Design review of a minibinder against an Actinomycetes protein-tyrosine-phosphatase

The surface covered on this Actinomycetes protein-tyrosine-phosphatase was mostly loops, with leucine, tryptophan and phenylalanine side chains set among charged and polar ones. A 77-residue minibinder met it with two helices.

Target sequence: MTSGGADGTAAAGGGTTAWSPVRPRRILTVCLGNHCRCPVAAAVLARRGGDTVEVRSAGIRDTWAGHPAHPAMIAAAGHGYNLANHRGTTVTLDLLAWADVVLAMDNANLAALRDLLAAAPERTRITAEPVLYLGGREVPDPFGQDDEAFTACVRTIEAAAGHLP

Starting binder: NVEREPISSRDSFRIQDLVYDYGEANGIKDYEFRYWAVRQLRKLFRRLRAAGVSEEEAFRRLRAELRRLVREYKAAQ

The two are predicted to dock like this:
């Protein structure tokens, strides 16, 4: 049973609509700067989910807003995940409202997200509760470490993606 | 074996914030310096914590070291 009106709503723009029988699940990955971990996590999840997911990433801090991913992370991910066009984005209440699932890389990310949500206006309609990407474990921050830490980071993120709901 | 203990996610946040905030305050936009400074401060932090220095005292030492690194960077420009 299709609602005829709903199929035609490319809405405010008055443009054409595409057939969309199942809305992709919207996943937001969050790390400190959107510079190392969560861009990789987003790329991994997007590759695994294909058309069933829409994945974005953002940072708690604006340190790297508008900047490319960390060069060592681009190198470590480049054999499976192309980060060359990544530009840093800072988490906003609008991004949190957009997401069905919010995946934090570590407990400090979680705490920061919870603080942001606690300060949100009453009118904010954010339903996703942030959880750790690895469930009960953290993805360690490779920033300030050697190249092997970046390689290990990609492997950890990739291995865990097979077990996410 | 002072480099074996992982730095907590909270302390990792603090170190990166420290370098970013102080760099901005001093007009330093050089990515390579910021990457290098974070690496130096993480190494120092591990040494201090392995030596039994409290977290708060370790951060006092990190702030002092960062001031020194920035001063030397500016002098070399």
């Amino acid at each position: 049973m299709t609602s005829g009106g709903a199929d035609g709503t490319a809405a405010a723009g008055g443009g054409t609509t595409a057939w969309s029988p199942v809305r992709p699940r919207r996943i937001l990955t969050v790390c400190l700067g959107n510079h190392c971990r969560c861009p990789v996590a987003a790329a991994v999840l997007a590759r695994r989910g294909g058309d069933t997911v829409e994945v974005r990433s953002a940072g708690i801090r604006d340190t790297w807003a508008g900047h490319p991913a960390h060069p060592a992370m681009i190198a470590a991910a480049g054999h499976g995940y192309n980060l060359a066009n990544h530009r840093g984005t800072t988490v906003t209440l609008d991004l949190l409202a957009w997401a069905d699932v919010v995946l934090a890389m570590d407990n400090a990310n979680l705490a920061a997200l919870r603080d942001l949500l606690a300060a949100a206006p009453e009118r904010t309609r954010i339903t996703a509760e942030p959880v750790l990407y690895l469930g009960g474990r953290e993805v360690p921050d490779p920033f300030g470490q050697d190249d092997e830490a970046f390689t290990a980071c990609v492997r950890t993120i990739e291995a865990a993606a097979g077990h996410l709901p | 074996n002072v480099e074996r203990e992982p730095i907590s996610s909270r302390d990792s946040f603090r170190i990166q914030d420290l370098v970013y905030d102080y760099g901005e305050a001093n007009g330093i936009k050089d990515y390579e310096f910021r990457y290098w400074a974070v690496r130096q401060l993480r190494k120092l932090f591990r040494r201090l914590r392995a030596a039994g220095v409290s977290e708060e005292e370790a951060f006092r030492r990190l702030r002092a070291e960062l001031r020194r690194l920035v001063r030397e960077y500016k002098a070399a420009q």

All structures and binding outcomes here were computed, and none was measured. Each mutant was compared with the parent, meaning the best design at that point, and all mutations were in the binder.

1. D to N at position 17 neutralized a helix 1 residue that had formed a salt bridge with target R61. The mutation appeared to improve predicted binding and was carried forward. N17 hydrogen-bonded to R61, while binder D21 took over the salt bridge and binder Y20 lay against the same arginine. Sharing R61 among several side chains may have outweighed the lost charge.

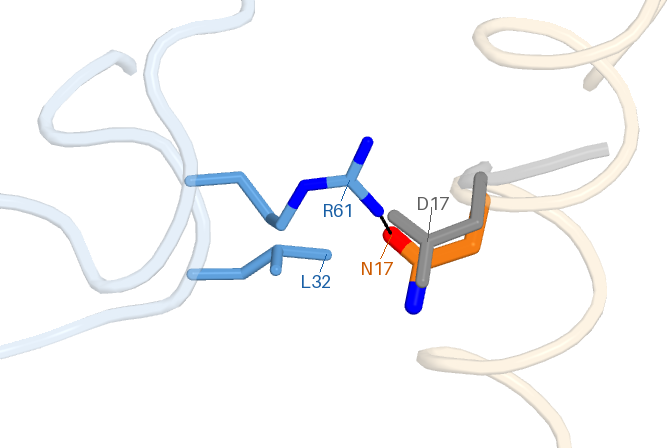
D to N at position 17 beside target L32 and R61, with the old side chain gray, the new one orange and target residues blue. Throughout, dashed lines are the polar contacts of just the one model drawn; the discussion ignores those that don't recur across predictions.

2. F to V at position 13 replaced a helix 1 ring that had touched target L32, I60 and A108. In short, the prediction was likely better binding, and this mutant became the parent. V13 kept only L32, and binder Y20 lost a hydrogen bond to target D62, so the contacts did not explain the gain.

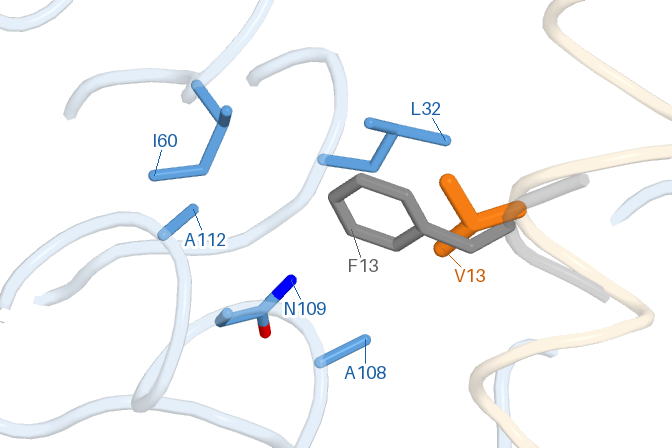
F to V at position 13 near target L32, I60 and A108.

3. Y to H at position 35 altered a helix 2 residue that had hydrogen-bonded to target H35 and nestled among target H35, W64, H70, P71 and F143. Predicted binding dropped sharply. The new histidine hydrogen-bonded to H70 and kept W64 and F143, but lost target H35 and P71. The smaller ring probably filled this largely aromatic pocket less well.

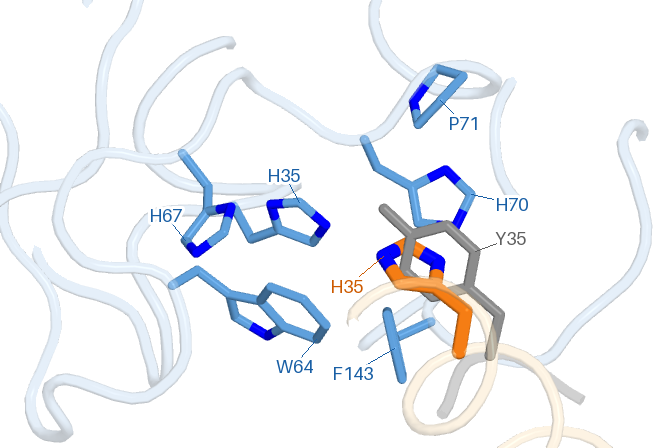
Y to H at binder position 35 among target H35, W64, H70, P71 and F143.

4. Y to N at position 20 exchanged a helix 1 ring resting on target T63 for a small amide. Computed affinity turned out lower. N20 still touched T63, and binder V38 gained a contact with target G144, leaving no evident cause for the decline.

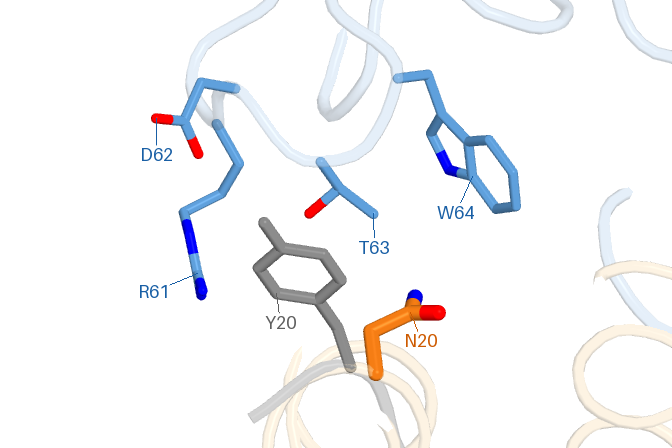
Y to N at position 20 beside target R61, D62, T63 and W64.

5. V to I at position 13 added one carbon to a side chain that had touched only target L32. This amounted to a large downgrade in predicted binding. I13 reached target A108 as well, and binder Y31 gained a hydrogen bond to target H67. Isoleucine's branched shape may have fitted awkwardly, although the contacts showed no such penalty.

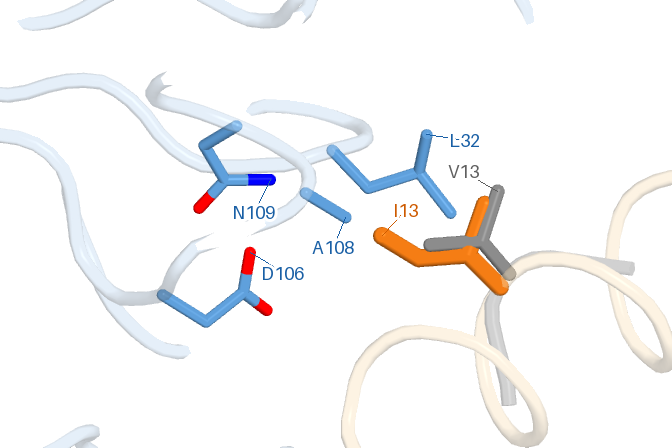
V to I at position 13 near target L32 and A108.

6. V to M at position 13, Y to M at position 31 and Y to H at position 35 came together. In the parent, V13 had touched target L32, Y31 target W64, and Y35 the aromatic pocket. The combination appeared to impair modelled binding. M13 added target A108, M31 kept W64, and the new histidine hydrogen-bonded to target H35 but missed P71. Binder Y20 and R34 also gained hydrogen bonds to target D62 and the T63 backbone, respectively. Mutant 3 made the loss of Y35 a plausible cause, though the other mutations were not isolated.

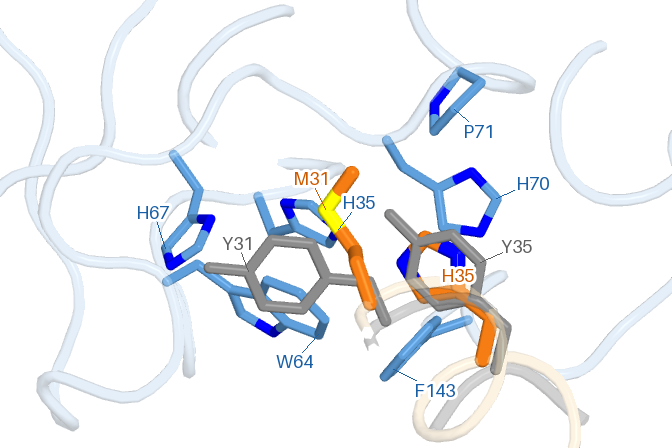
Y to H at position 35 and Y to M at position 31 near target H35, W64, H70 and P71.

7. S to D at position 9 was combined with Y to F at position 31 and R to Y at position 39. S9 had touched target D106 and hydrogen-bonded to E138, Y31 had leaned on target W64, and R39 had grazed target G144. The computed verdict was likely much worse binding. No reliable bound arrangement emerged. An aspartate beside two target acids may have been repelled, but the blame could not be assigned to one mutation.

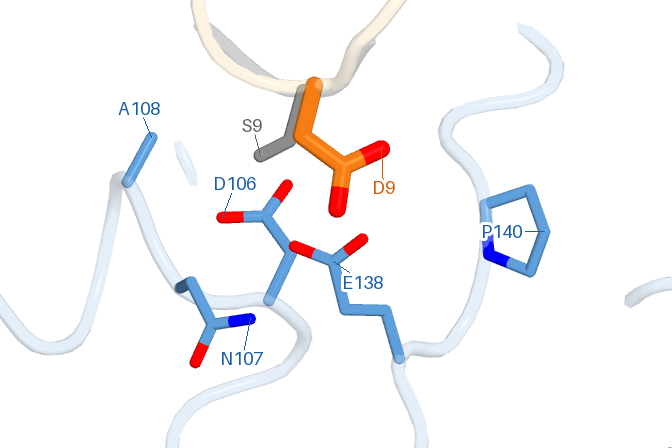
S to D at position 9, laid onto the parent's pose, near target D106 and E138.

8. Q to Y at position 16 replaced a helix 1 amide that had lain against target L32 and F143 and hydrogen-bonded to D141. Expected binding fell steeply. The binder could not be placed with confidence. A rigid, bulky ring was probably unable to match glutamine's combination of close packing and polar contact.

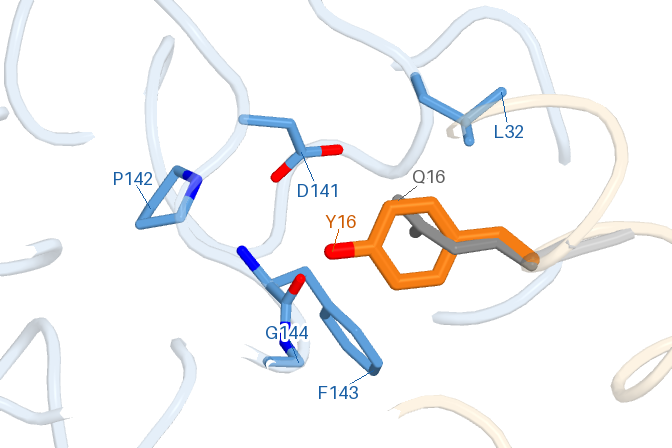
Q to Y at position 16, laid onto the parent's pose, near target L32, D141 and F143.

9. S to Q at position 9, S to R at position 12 and R to T at position 42 altered both helices. S9 had engaged target D106 and E138, S12 had brushed target D141, and R42 had rested on target G144 and Q145. Predicted affinity turned out far lower. The pose was uncertain, leaving crowding at the former serines and lost packing at position 42 as possible explanations.

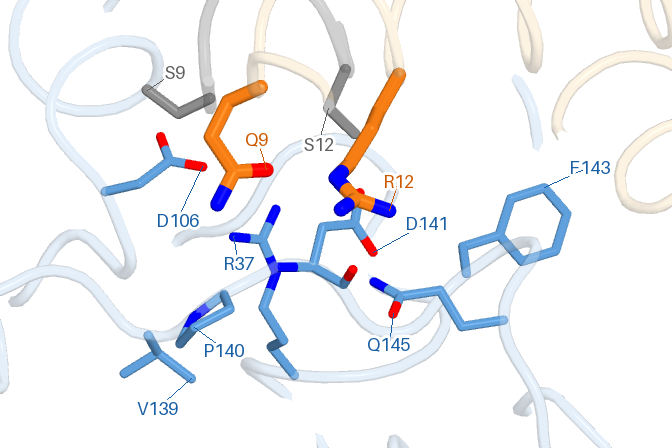
S to Q at position 9 and S to R at position 12 near target D106 and D141.

10. Y to F at position 20 came with R to G at position 34 and R to E at position 42. Y20 had touched target T63, R34 had skimmed target T63 and W64, and R42 had met target G144 and Q145. The set was a major downgrade to modelled binding. No dependable complex was obtained. Glycine may have destabilized helix 2, or the charge reversal may have been unfavorable near the target's acidic loop.

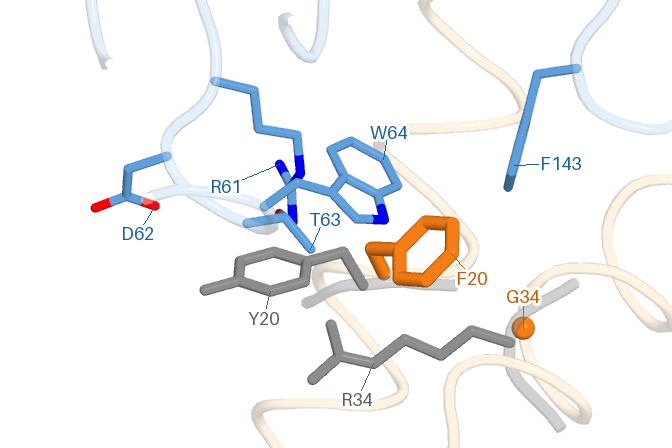
Y to F at position 20 and R to G at position 34 near target D62, T63 and W64.

11. V to L at position 38 lengthened a helix 2 side chain that had sat against target F143. The mutation appeared to impair predicted binding severely. The binder's placement became uncertain, perhaps because there was little spare room beside the phenylalanine ring.

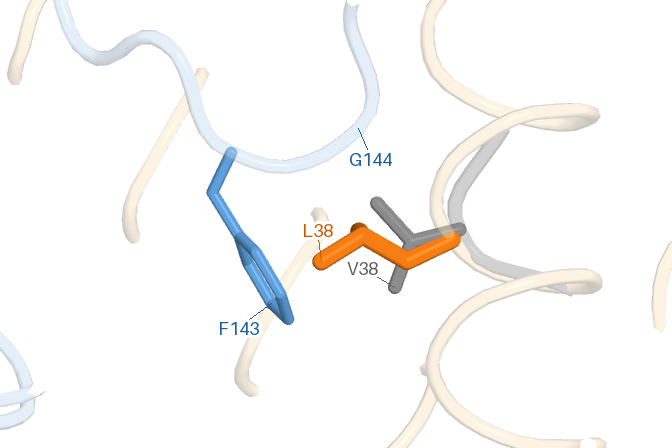
V to L at position 38 beside target F143 and G144.

12. Y to L at position 35 removed the ring and hydroxyl from the residue contacting target H35, W64, H70, P71 and F143. In brief, the prediction was likely far weaker binding. No trustworthy pose remained. Together with mutant 3, this suggested that neither a smaller ring nor a simple hydrophobic group could replace tyrosine's reach and hydrogen bonding.

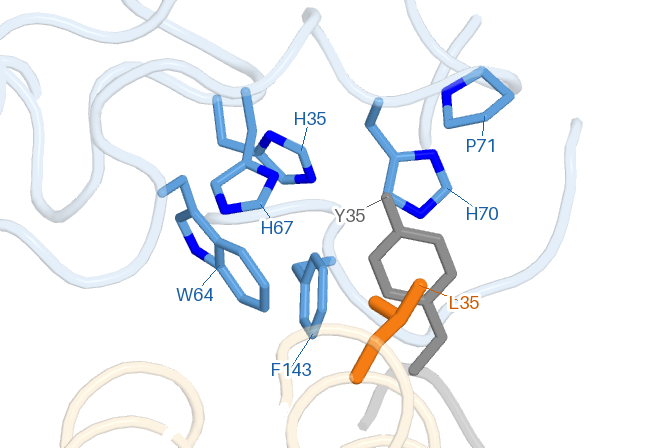
Y to L at binder position 35 among target H35, W64, H70, P71 and F143.

13. Y to S at position 20 put a short hydroxyl side chain where the ring had met target T63. Computed binding stayed about level, and the parent was retained. S20 still touched T63. The ring therefore seemed dispensable, and its loss alone could not explain the asparagine result in mutant 4.

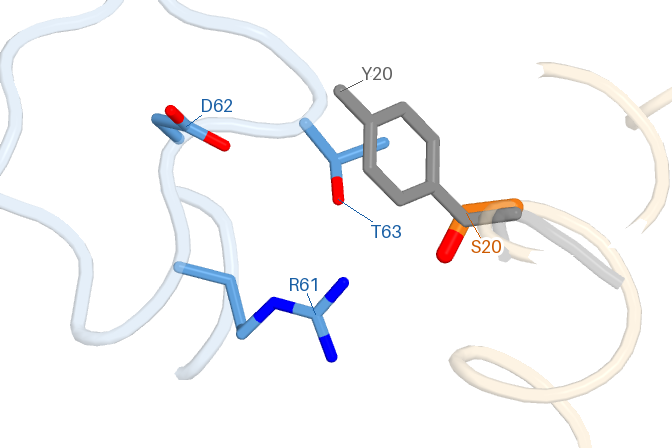
Y to S at position 20 beside target R61, D62 and T63.

14. V to I at position 38 enlarged the residue facing target F143 while keeping its branch near the backbone. Predicted affinity came out much lower. I38 still touched F143, so no lost contact accounted for this. As with leucine, one extra carbon may have been too much.

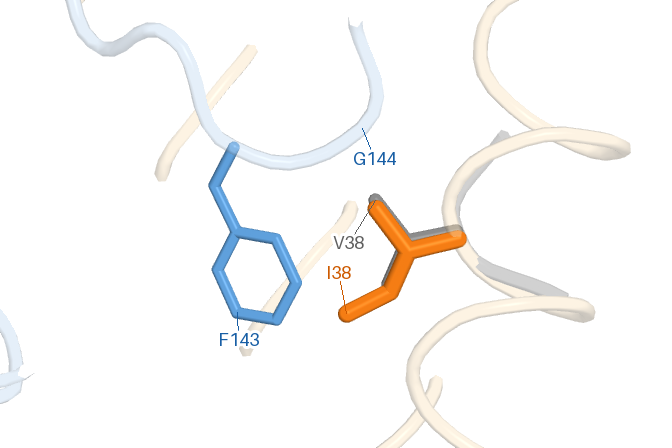
V to I at position 38 beside target F143 and G144.

15. V to M at position 13 was joined by E to R at position 24 and R to Q at position 34. V13 had touched target L32, E24 on helix 1 had lacked a steady partner, and R34 had grazed target T63 and W64. The trio was an upgrade to predicted binding and was kept. M13 reached target L32 and A108, Q34 settled against W64, and R24 formed a salt bridge with target D62 despite lying near the like-charged R61. Binder N17 also gained packing against R61, and binder Y20 regained its hydrogen bond to D62. Better engagement of this loop may have helped, but no single mutation could be credited.

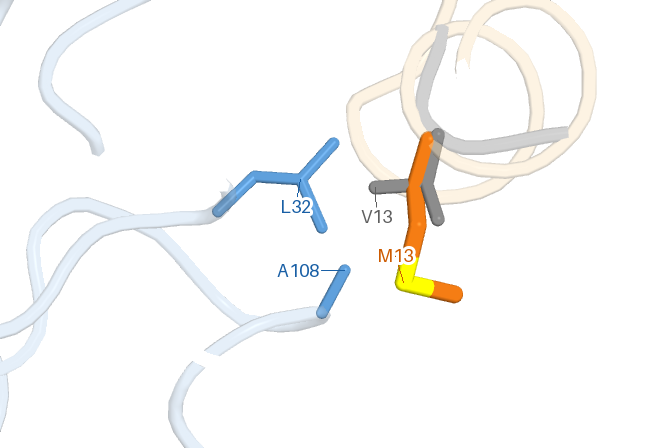
V to M at position 13 beside target L32 and A108.

Mutant 15 was the best design overall, with a confidently modelled interface and far better predicted binding than the start. It carried D to N at position 17, F to M at position 13 (by way of V), E to R at position 24 and R to Q at position 34.

Final binder: NVEREPISSRDSMRIQNLVYDYGRANGIKDYEFQYWAVRQLRKLFRRLRAAGVSEEEAFRRLRAELRRLVREYKAAQ

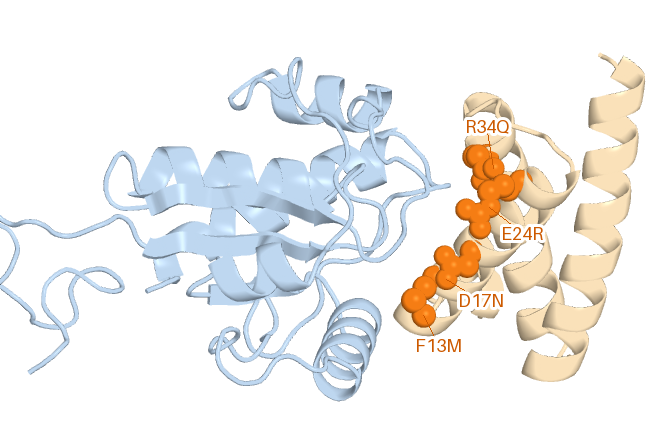
The final complex, with the target pale blue, the binder pale orange and side chains that differ from the start as orange spheres.

The predictions favored three binder residues around target F143: tyrosine at 35 in the aromatic pocket, a compact valine at 38, and glutamine at 16 bonded to target D141. At target R61 and D62, they favored a neutral amide at 17, with binder D21 and R24 supplying salt bridges. Position 13 suited valine against target L32, or methionine when accompanied by binder R24 and Q34. Position 20 accepted tyrosine or serine. Binder S9 and R42 seemed worth keeping, though they were changed only in combinations. The predictions argued against histidine or leucine at 35, leucine or isoleucine at 38, tyrosine at 16, isoleucine or phenylalanine at 13, and asparagine at 20.